The binder covers a helical surface of aspartyl-tRNA amidotransferase from Eubacteriales, where nonpolar patches lie among charged and polar side chains. It is a 73-residue minibinder that meets this surface with its second and third helices and the loop between them.

Target sequence: MSLKEKFLSDMKEAMKEKNVLRKNTIQLVRAAVLQKEKDTLQEVSDEQILDILVQEVKKRKDALIDFKKAERQDLIEETEAELAVLSTYMPQQFSEEDLLKIIQKIIGEVGATSMKDMGKVMTLLTPQVKGRADSSQVSRIVKECLTKQ

Starting binder sequence: SEEEFLEGLASFLDSILEELEINDNIDEVLEIGEEAIEDSFEIMEDNDKLALLVAKFLRKVRAIKRKKAKKKQ

The two are predicted to dock like this:
Amino acid sequence: MSLKEKFLSDMKEAMKEKNVLRKNTIQLVRAAVLQKEKDTLQEVSDEQILDILVQEVKKRKDALIDFKKAERQDLIEETEAELAVLSTYMPQQFSEEDLLKIIQKIIGEVGATSMKDMGKVMTLLTPQVKGRADSSQVSRIVKECLTKQ
Amino acid sequence: SEEEFLEGLASFLDSILEELEINDNIDEVLEIGEEAIEDSFEIMEDNDKLALLVAKFLRKVRAIKRKKAKKKQ
Repeated sequence: MSLKEKFLSDMKEAMKEKNVLRKNTIQLVRAAVLQKEKDTLQEVSDEQILDILVQEVKKRKDALIDFKKAERQDLIEETEAELAVLSTYMPQQFSEEDLLKIIQKIIGEVGATSMKDMGKVMTLLTPQVKGRADSSQVSRIVKECLTKQ
Repeated sequence: SEEEFLEGLASFLDSILEELEINDNIDEVLEIGEEAIEDSFEIMEDNDKLALLVAKFLRKVRAIKRKKAKKKQ
């Protein structure tokens, strides 16, 4: 079963259960997939859907910053529940420990020594961690590794 | 017709968005919009145009919530 088919099935299930938050979260992803297909006139692949999911997660993580500053616990809880729904469609996430090991290995392989090597490291790293680590977390850890002397 | 139904729903959802901008009781206003959306899915089933219209509404609701959290309107 493709991710596209799973979204439709899961949305119908959420509607039967009256789970409005889950339904709406899945619907937003499905709409992004539909829009992509209309724009390119091609069916989207599961890999392209993963890119869409990564974007949807980022939007919610960015919104959480604002909600936490405003101390809106209701919106924080709602957004965290949306993130939980999205996470069920994504591959298992790297722990920070595992991510650090991958980053250090790549840094060693390319001989990276400073921030001027950031682009080279990220180019090799991004495909290996796509959909399994938050891009902001990855960038932060790489920066920390490259600035440690 | 399908087109007349979608135009009516779009107009109704736009009025919900306008009320959300000025009303502090966001949950009550949203409940009315969600009922109309559920009814629309029961009538039109898995219609792509309905799905896109509903998603547009949901994205705008999220933007309003974020705007209000930042500005304390």

Every structure and every effect on binding described here is predicted by computation, not measured. Mutations always refer to the binder, and each mutant is made from, and compared with, the best design so far.

## Mutant 1: L52T

Q: What does L52T, in helix 3, do to the starting design?

A: Predicted binding is reduced. The leucine rests against target A31, whereas threonine finds no lasting contact. A shorter, more polar side chain probably covers this nonpolar spot less well.

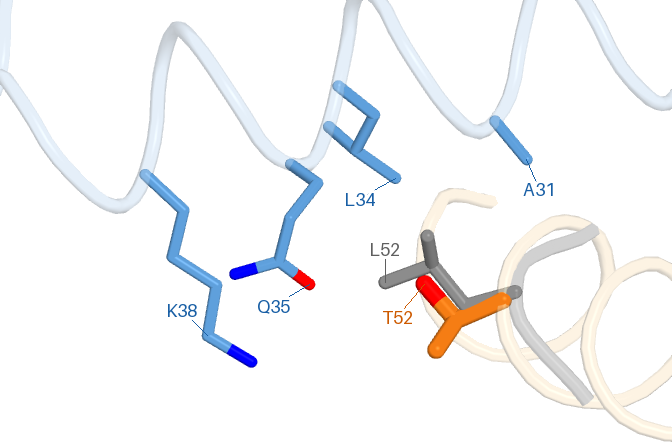
L52T near target A31, L34, Q35 and K38, with the old side chain gray, the new one orange and target residues blue. The close-ups each come from a single predicted structure, whose polar contacts are dashed; a bond that most other predictions lack is treated as absent in the text.

## Mutant 2: D46Q/A51W

Q: How does D46Q/A51W, changing the loop and helix 3, fare?

A: It is predicted to be severely damaging. Originally, binder D46 touches target L8 and forms a salt bridge with target R30, while the backbone of binder A51 hydrogen-bonds to target Q27. The mutant cannot be placed reliably on the target. Lost charge, added bulk or both could be responsible.

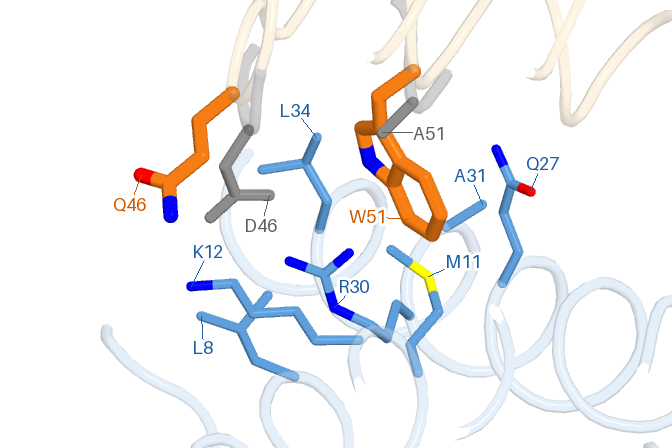
D46Q/A51W with target L8, Q27, R30 and their neighbours.

## Mutant 3: E34Y

Q: What follows when E34Y puts an aromatic ring on helix 2?

A: Predicted affinity is lower. Both side chains touch target V20, but tyrosine gives up glutamate's salt bridge to target K23 and hydrogen bond to target N24. Those polar links appear to matter.

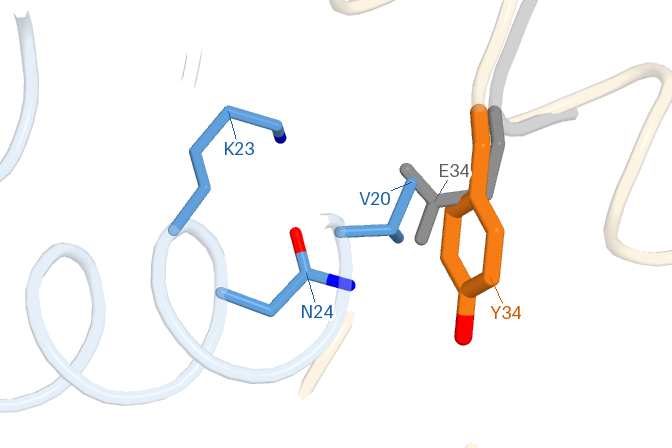
E34Y beside target V20, K23 and N24.

## Mutant 4: K65Q/A69V

Q: Toward the end of helix 3, what is the effect of K65Q/A69V?

A: The mutant is inferior by the score. Glutamine stays against target L75 but loses lysine's salt bridge to target E78. Valine keeps alanine's contact with target F67 and adds target A70. The lost charge is a plausible cause, though the mutations are not separated and other contacts shift too.

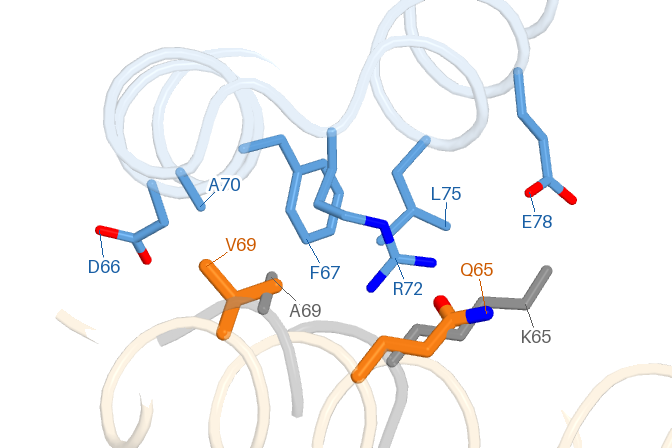
K65Q/A69V with target F67, A70, L75 and E78.

## Mutant 5: A51Y

Q: How does the design respond to A51Y alone?

A: Predicted binding is reduced. Tyrosine lies against target M11, Q27 and R30, but the backbone hydrogen bond to target Q27 disappears, and binder D46 leaves target L8. The ring may disturb the local fit more than its new contacts repay.

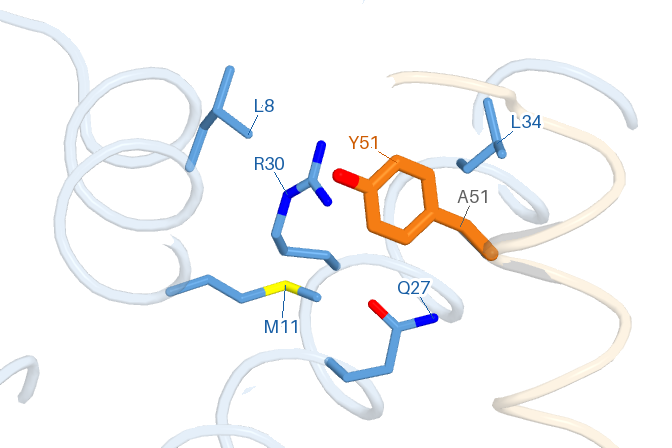
A51Y among target L8, M11, Q27, R30 and L34.

## Mutant 6: D46W/A69F

Q: What about aromatic residues in both the loop and helix 3, with D46W/A69F?

A: Predicted affinity is much lower. Binder D46 had engaged target L8 and R30, and binder A69 had touched target F67. No dependable arrangement of the complex emerges for the mutant, so contacts cannot tell us which mutation is responsible.

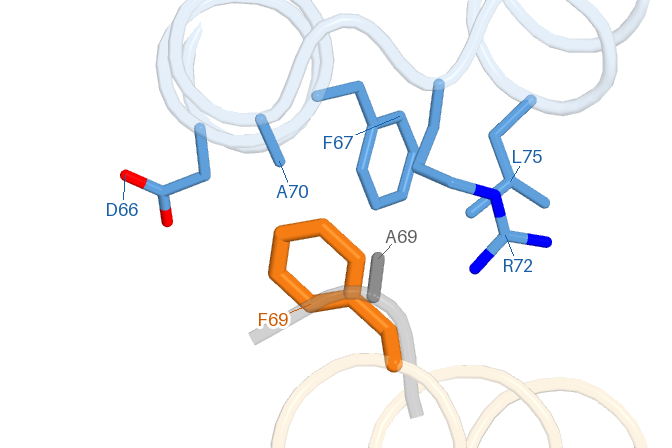
A69F near target D66, F67, A70, R72 and L75.

## Mutant 7: R59P

Q: What does R59P do in the middle of helix 3?

A: It is predicted to be highly damaging. The arginine only grazes target L28, yet with proline the binder has no reliable placement. Proline lacks the backbone NH needed for helical hydrogen bonding, so it probably distorts the helix that carries most of the interface.

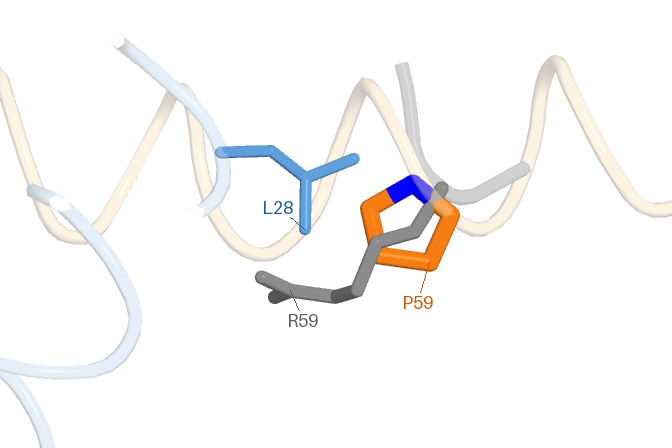
R59P beside target L28.

## Mutant 8: A51R

Q: How does a positive charge fare early in helix 3, with A51R?

A: Predicted binding is greatly reduced. Where alanine allowed a backbone hydrogen bond to target Q27, arginine yields no trustworthy complex. A long, positive side chain near target R30 could bring both crowding and repulsion.

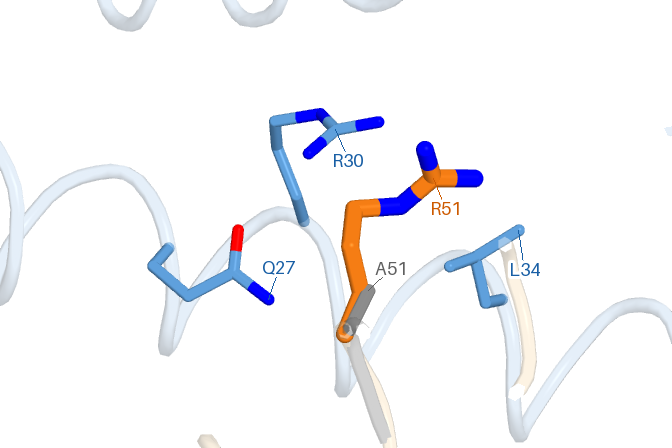
A51R laid onto the earlier design's pose, with target Q27, R30 and L34.

## Mutant 9: R66E

Q: What happens when R66E reverses a charge on helix 3?

A: Predicted affinity is lower. Glutamate still touches target A63 and F67, but loses arginine's salt bridge to target D66 and hydrogen bond to the backbone of target D62. This acidic patch seems to prefer a positive hydrogen-bond donor.

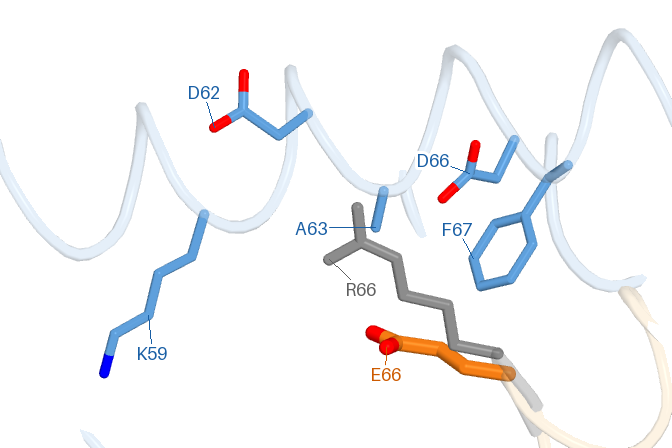
R66E facing target D62, A63, D66 and F67.

## Mutant 10: A51D

Q: And a negative charge early in helix 3, with A51D?

A: Predicted binding is improved, and A51D is carried forward. A salt bridge to target R30 replaces the backbone hydrogen bond to target Q27. Binder F41 and V54 now settle against that glutamine, although binder D46 leaves target L8. Set beside tyrosine and arginine, aspartate suggests that a compact, complementary charge suits this site.

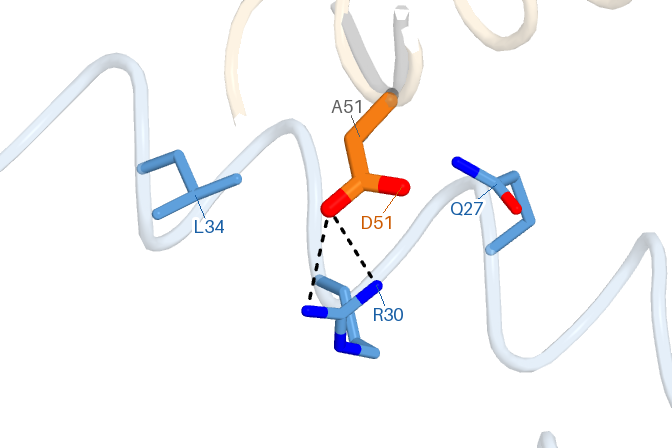
A51D with target Q27, R30 and L34.

## Mutant 11: D51S/R59L

Q: How does D51S/R59L, both in helix 3, compare with the best design so far?

A: It is inferior by the score. Serine restores the backbone hydrogen bond to target Q27 but gives up the salt bridge to target R30, which returns to binder D46. Leucine sits more firmly on target L28 than arginine did, while binder F41 and V54 lose target Q27. The losses apparently outweigh the gains.

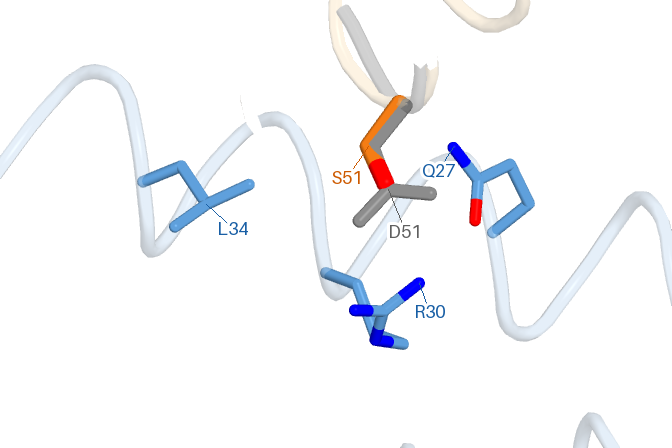
D51S near target Q27, R30 and L34.

## Mutant 12: E34N/R62L

Q: What comes of removing a charge from each of helices 2 and 3, with E34N/R62L?

A: The pair is predicted to be damaging. Asparagine keeps target V20 but loses the polar links to target K23 and N24. Leucine touches target F67, whereas arginine lay along target R60 and paired with target E82. Either lost salt bridge could contribute.

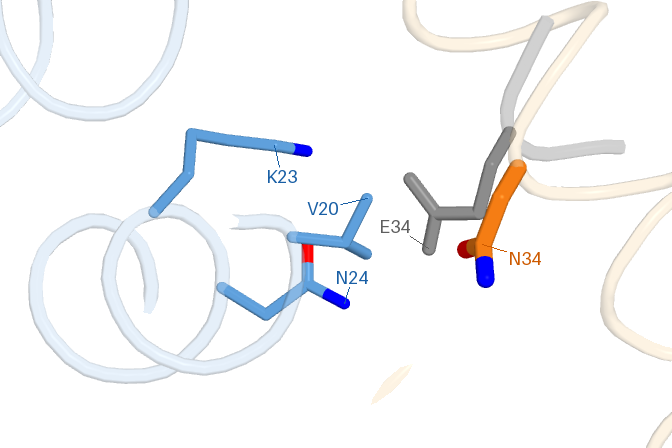
E34N beside target V20, K23 and N24.

## Mutant 13: K72A

Q: At the tip of helix 3, what does K72A do?

A: It is predicted to be advantageous and is kept. Lysine only brushes target A70 and R72, and alanine makes no steady contact. However, binder Q73 now touches target K69 and hydrogen-bonds to the backbone of target D66. Removing a positive charge near target R72 may let the binder's end settle closer.

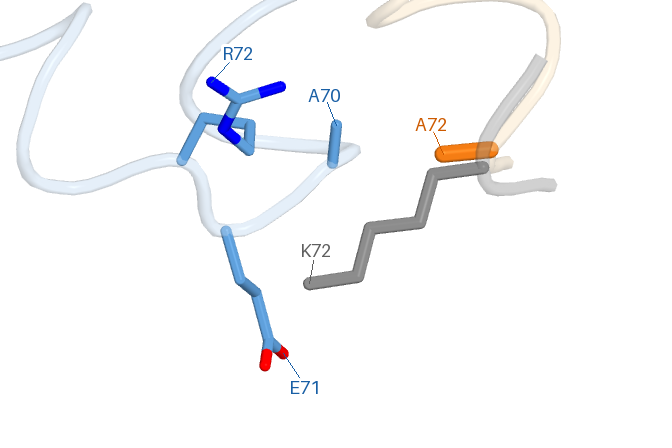
K72A near target A70, E71 and R72.

## Mutant 14: R62Q

Q: What is the result of neutralizing a helix 3 arginine with R62Q?

A: Predicted affinity is lower. Arginine sits near the like charge of target R60, but also packs against it and forms a salt bridge with target E82. Glutamine scarcely reaches either. Any relief from repulsion seems too small to cover those losses.

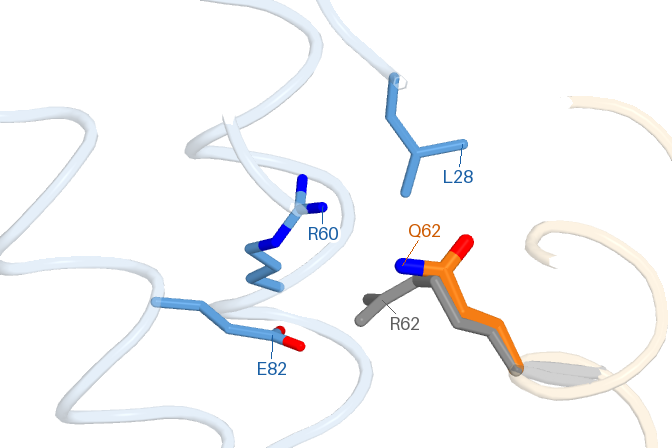
R62Q with target L28, R60 and E82.

## Mutant 15: E38D/D48A

Q: How does E38D/D48A, shortening side chains in helices 2 and 3, turn out?

A: Predicted binding is sharply reduced. The salt bridge from binder position 38 moves from target K18 to target K23. Alanine at 48 touches target L34 as aspartate did, while binder L52 loses that leucine and binder D51 gains it. These modest shifts do not explain so large a drop.

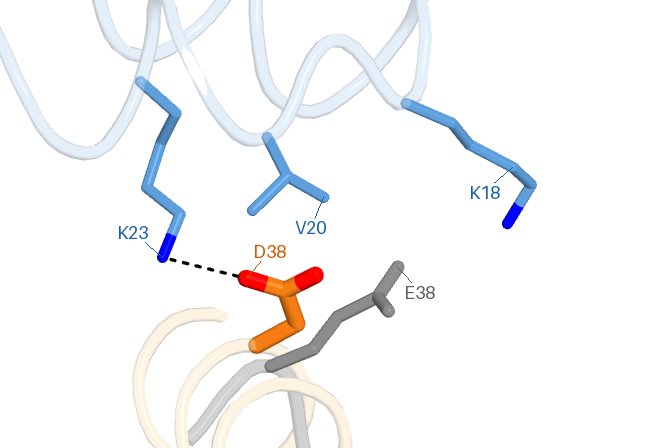
E38D near target K18, V20 and K23.

## Mutant 16: L52G/R62K

Q: What should we expect from L52G/R62K, both in helix 3?

A: This mutant is far inferior by the score. Glycine loses leucine's contacts with target A31 and L34. Lysine keeps the salt bridge to target E82 but no longer packs against target R60. Lost nonpolar cover at position 52 would agree with L52T, though the pair does not isolate it.

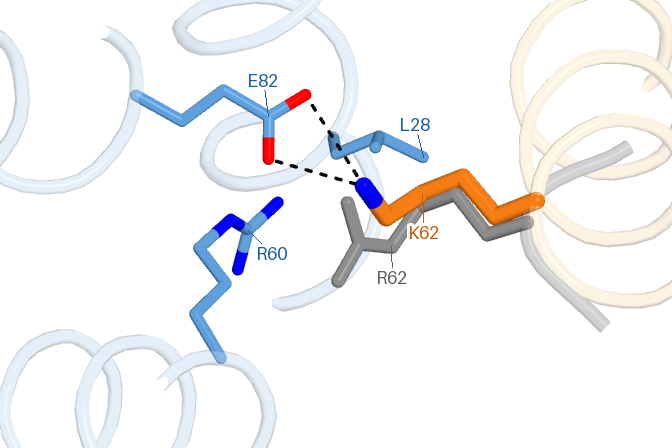
R62K beside target L28, R60 and E82.

## Mutant 17: E38I/A55G

Q: Where does E38I/A55G, in helices 2 and 3, leave the design?

A: Predicted affinity is higher, and both mutations are retained. Isoleucine gives up the salt bridge to target K18 without finding a steady partner, and glycine, like alanine, only skims the target. Nearby, binder D51, L52 and R59 gain contacts with target L34, Q35 and L28, respectively. Removing a methyl group may let helix 3 sit closer, but neither mutation can be credited alone.

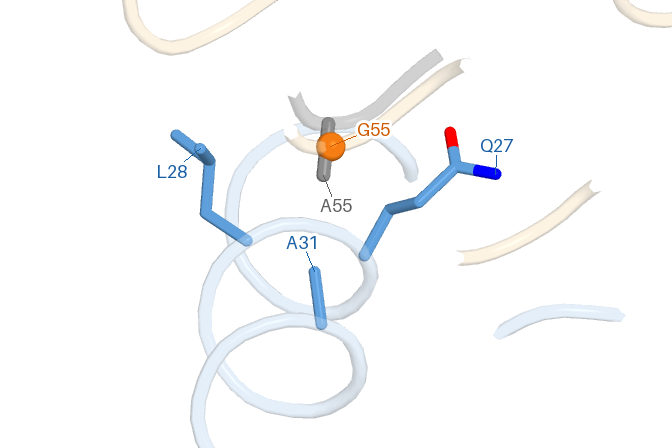
A55G facing target Q27, L28 and A31.

## Mutant 18: D51S

Q: What does D51S do by itself?

A: Predicted binding is reduced. Serine hydrogen-bonds to target R30 and, through its backbone, to target Q27, but lacks aspartate's salt bridge and its contact with target L34. Binder F41 also loses target Q27, and binder D46 trades target K12 for target L8. A small polar residue apparently cannot replace the negative charge.

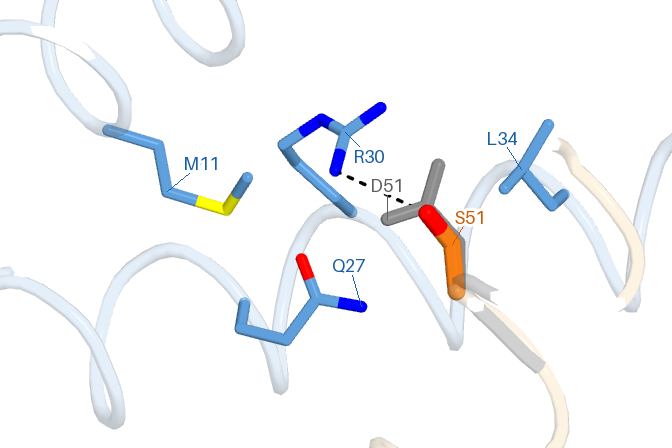
D51S among target M11, Q27, R30 and L34.

## The resulting design

The best design overall carries E38I/A51D/A55G/K72A. Its predicted binding is greatly improved over the start, and its interface is modelled with confidence.

Final binder sequence: SEEEFLEGLASFLDSILEELEINDNIDEVLEIGEEAIIDSFEIMEDNDKLDLLVGKFLRKVRAIKRKKAKKAQ

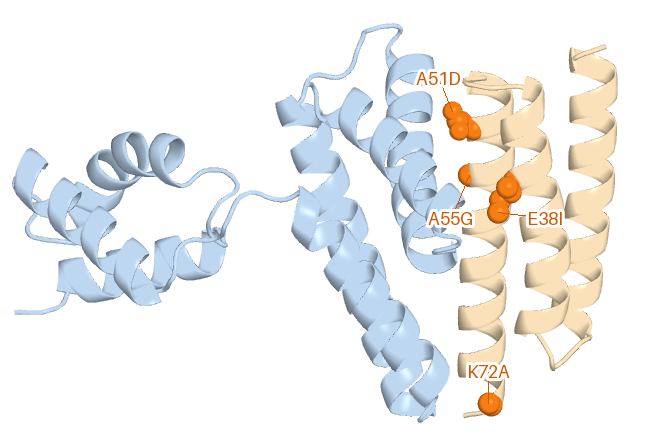
The whole final complex, with the target pale blue, the binder pale orange and side chains that differ from the start as orange spheres.

## What this target wants from a binder

The predictions favor acidic residues facing the target's basic region: binder E34 pairs with target K23, binder D46 with target K12, and binder D51 with target R30. Further along helix 3, they favor long basic side chains, with binder R62, K65 and R66 meeting target E82, E78 and D66, respectively. Single mutations support the charges at binder positions 34, 51, 62 and 66, while the evidence for 46 and 65 comes from paired mutations.

Nonpolar packing accompanies these salt bridges. Leucine is favored at binder position 52, which ends up against target L34 and Q35. Binder F41 covers target M11, M15 and Q27, and binder L58 covers target N24, Q27 and L28, although neither is tested by mutation. Small residues also have a place: alanine is favored over lysine at binder position 72, and glycine at 55 is favored together with isoleucine at 38.

The predictions argue against bulky or positive residues at binder position 51, shrinking L52, removing or reversing the key charges, combining E38D with D48A, and putting proline in the middle of helix 3.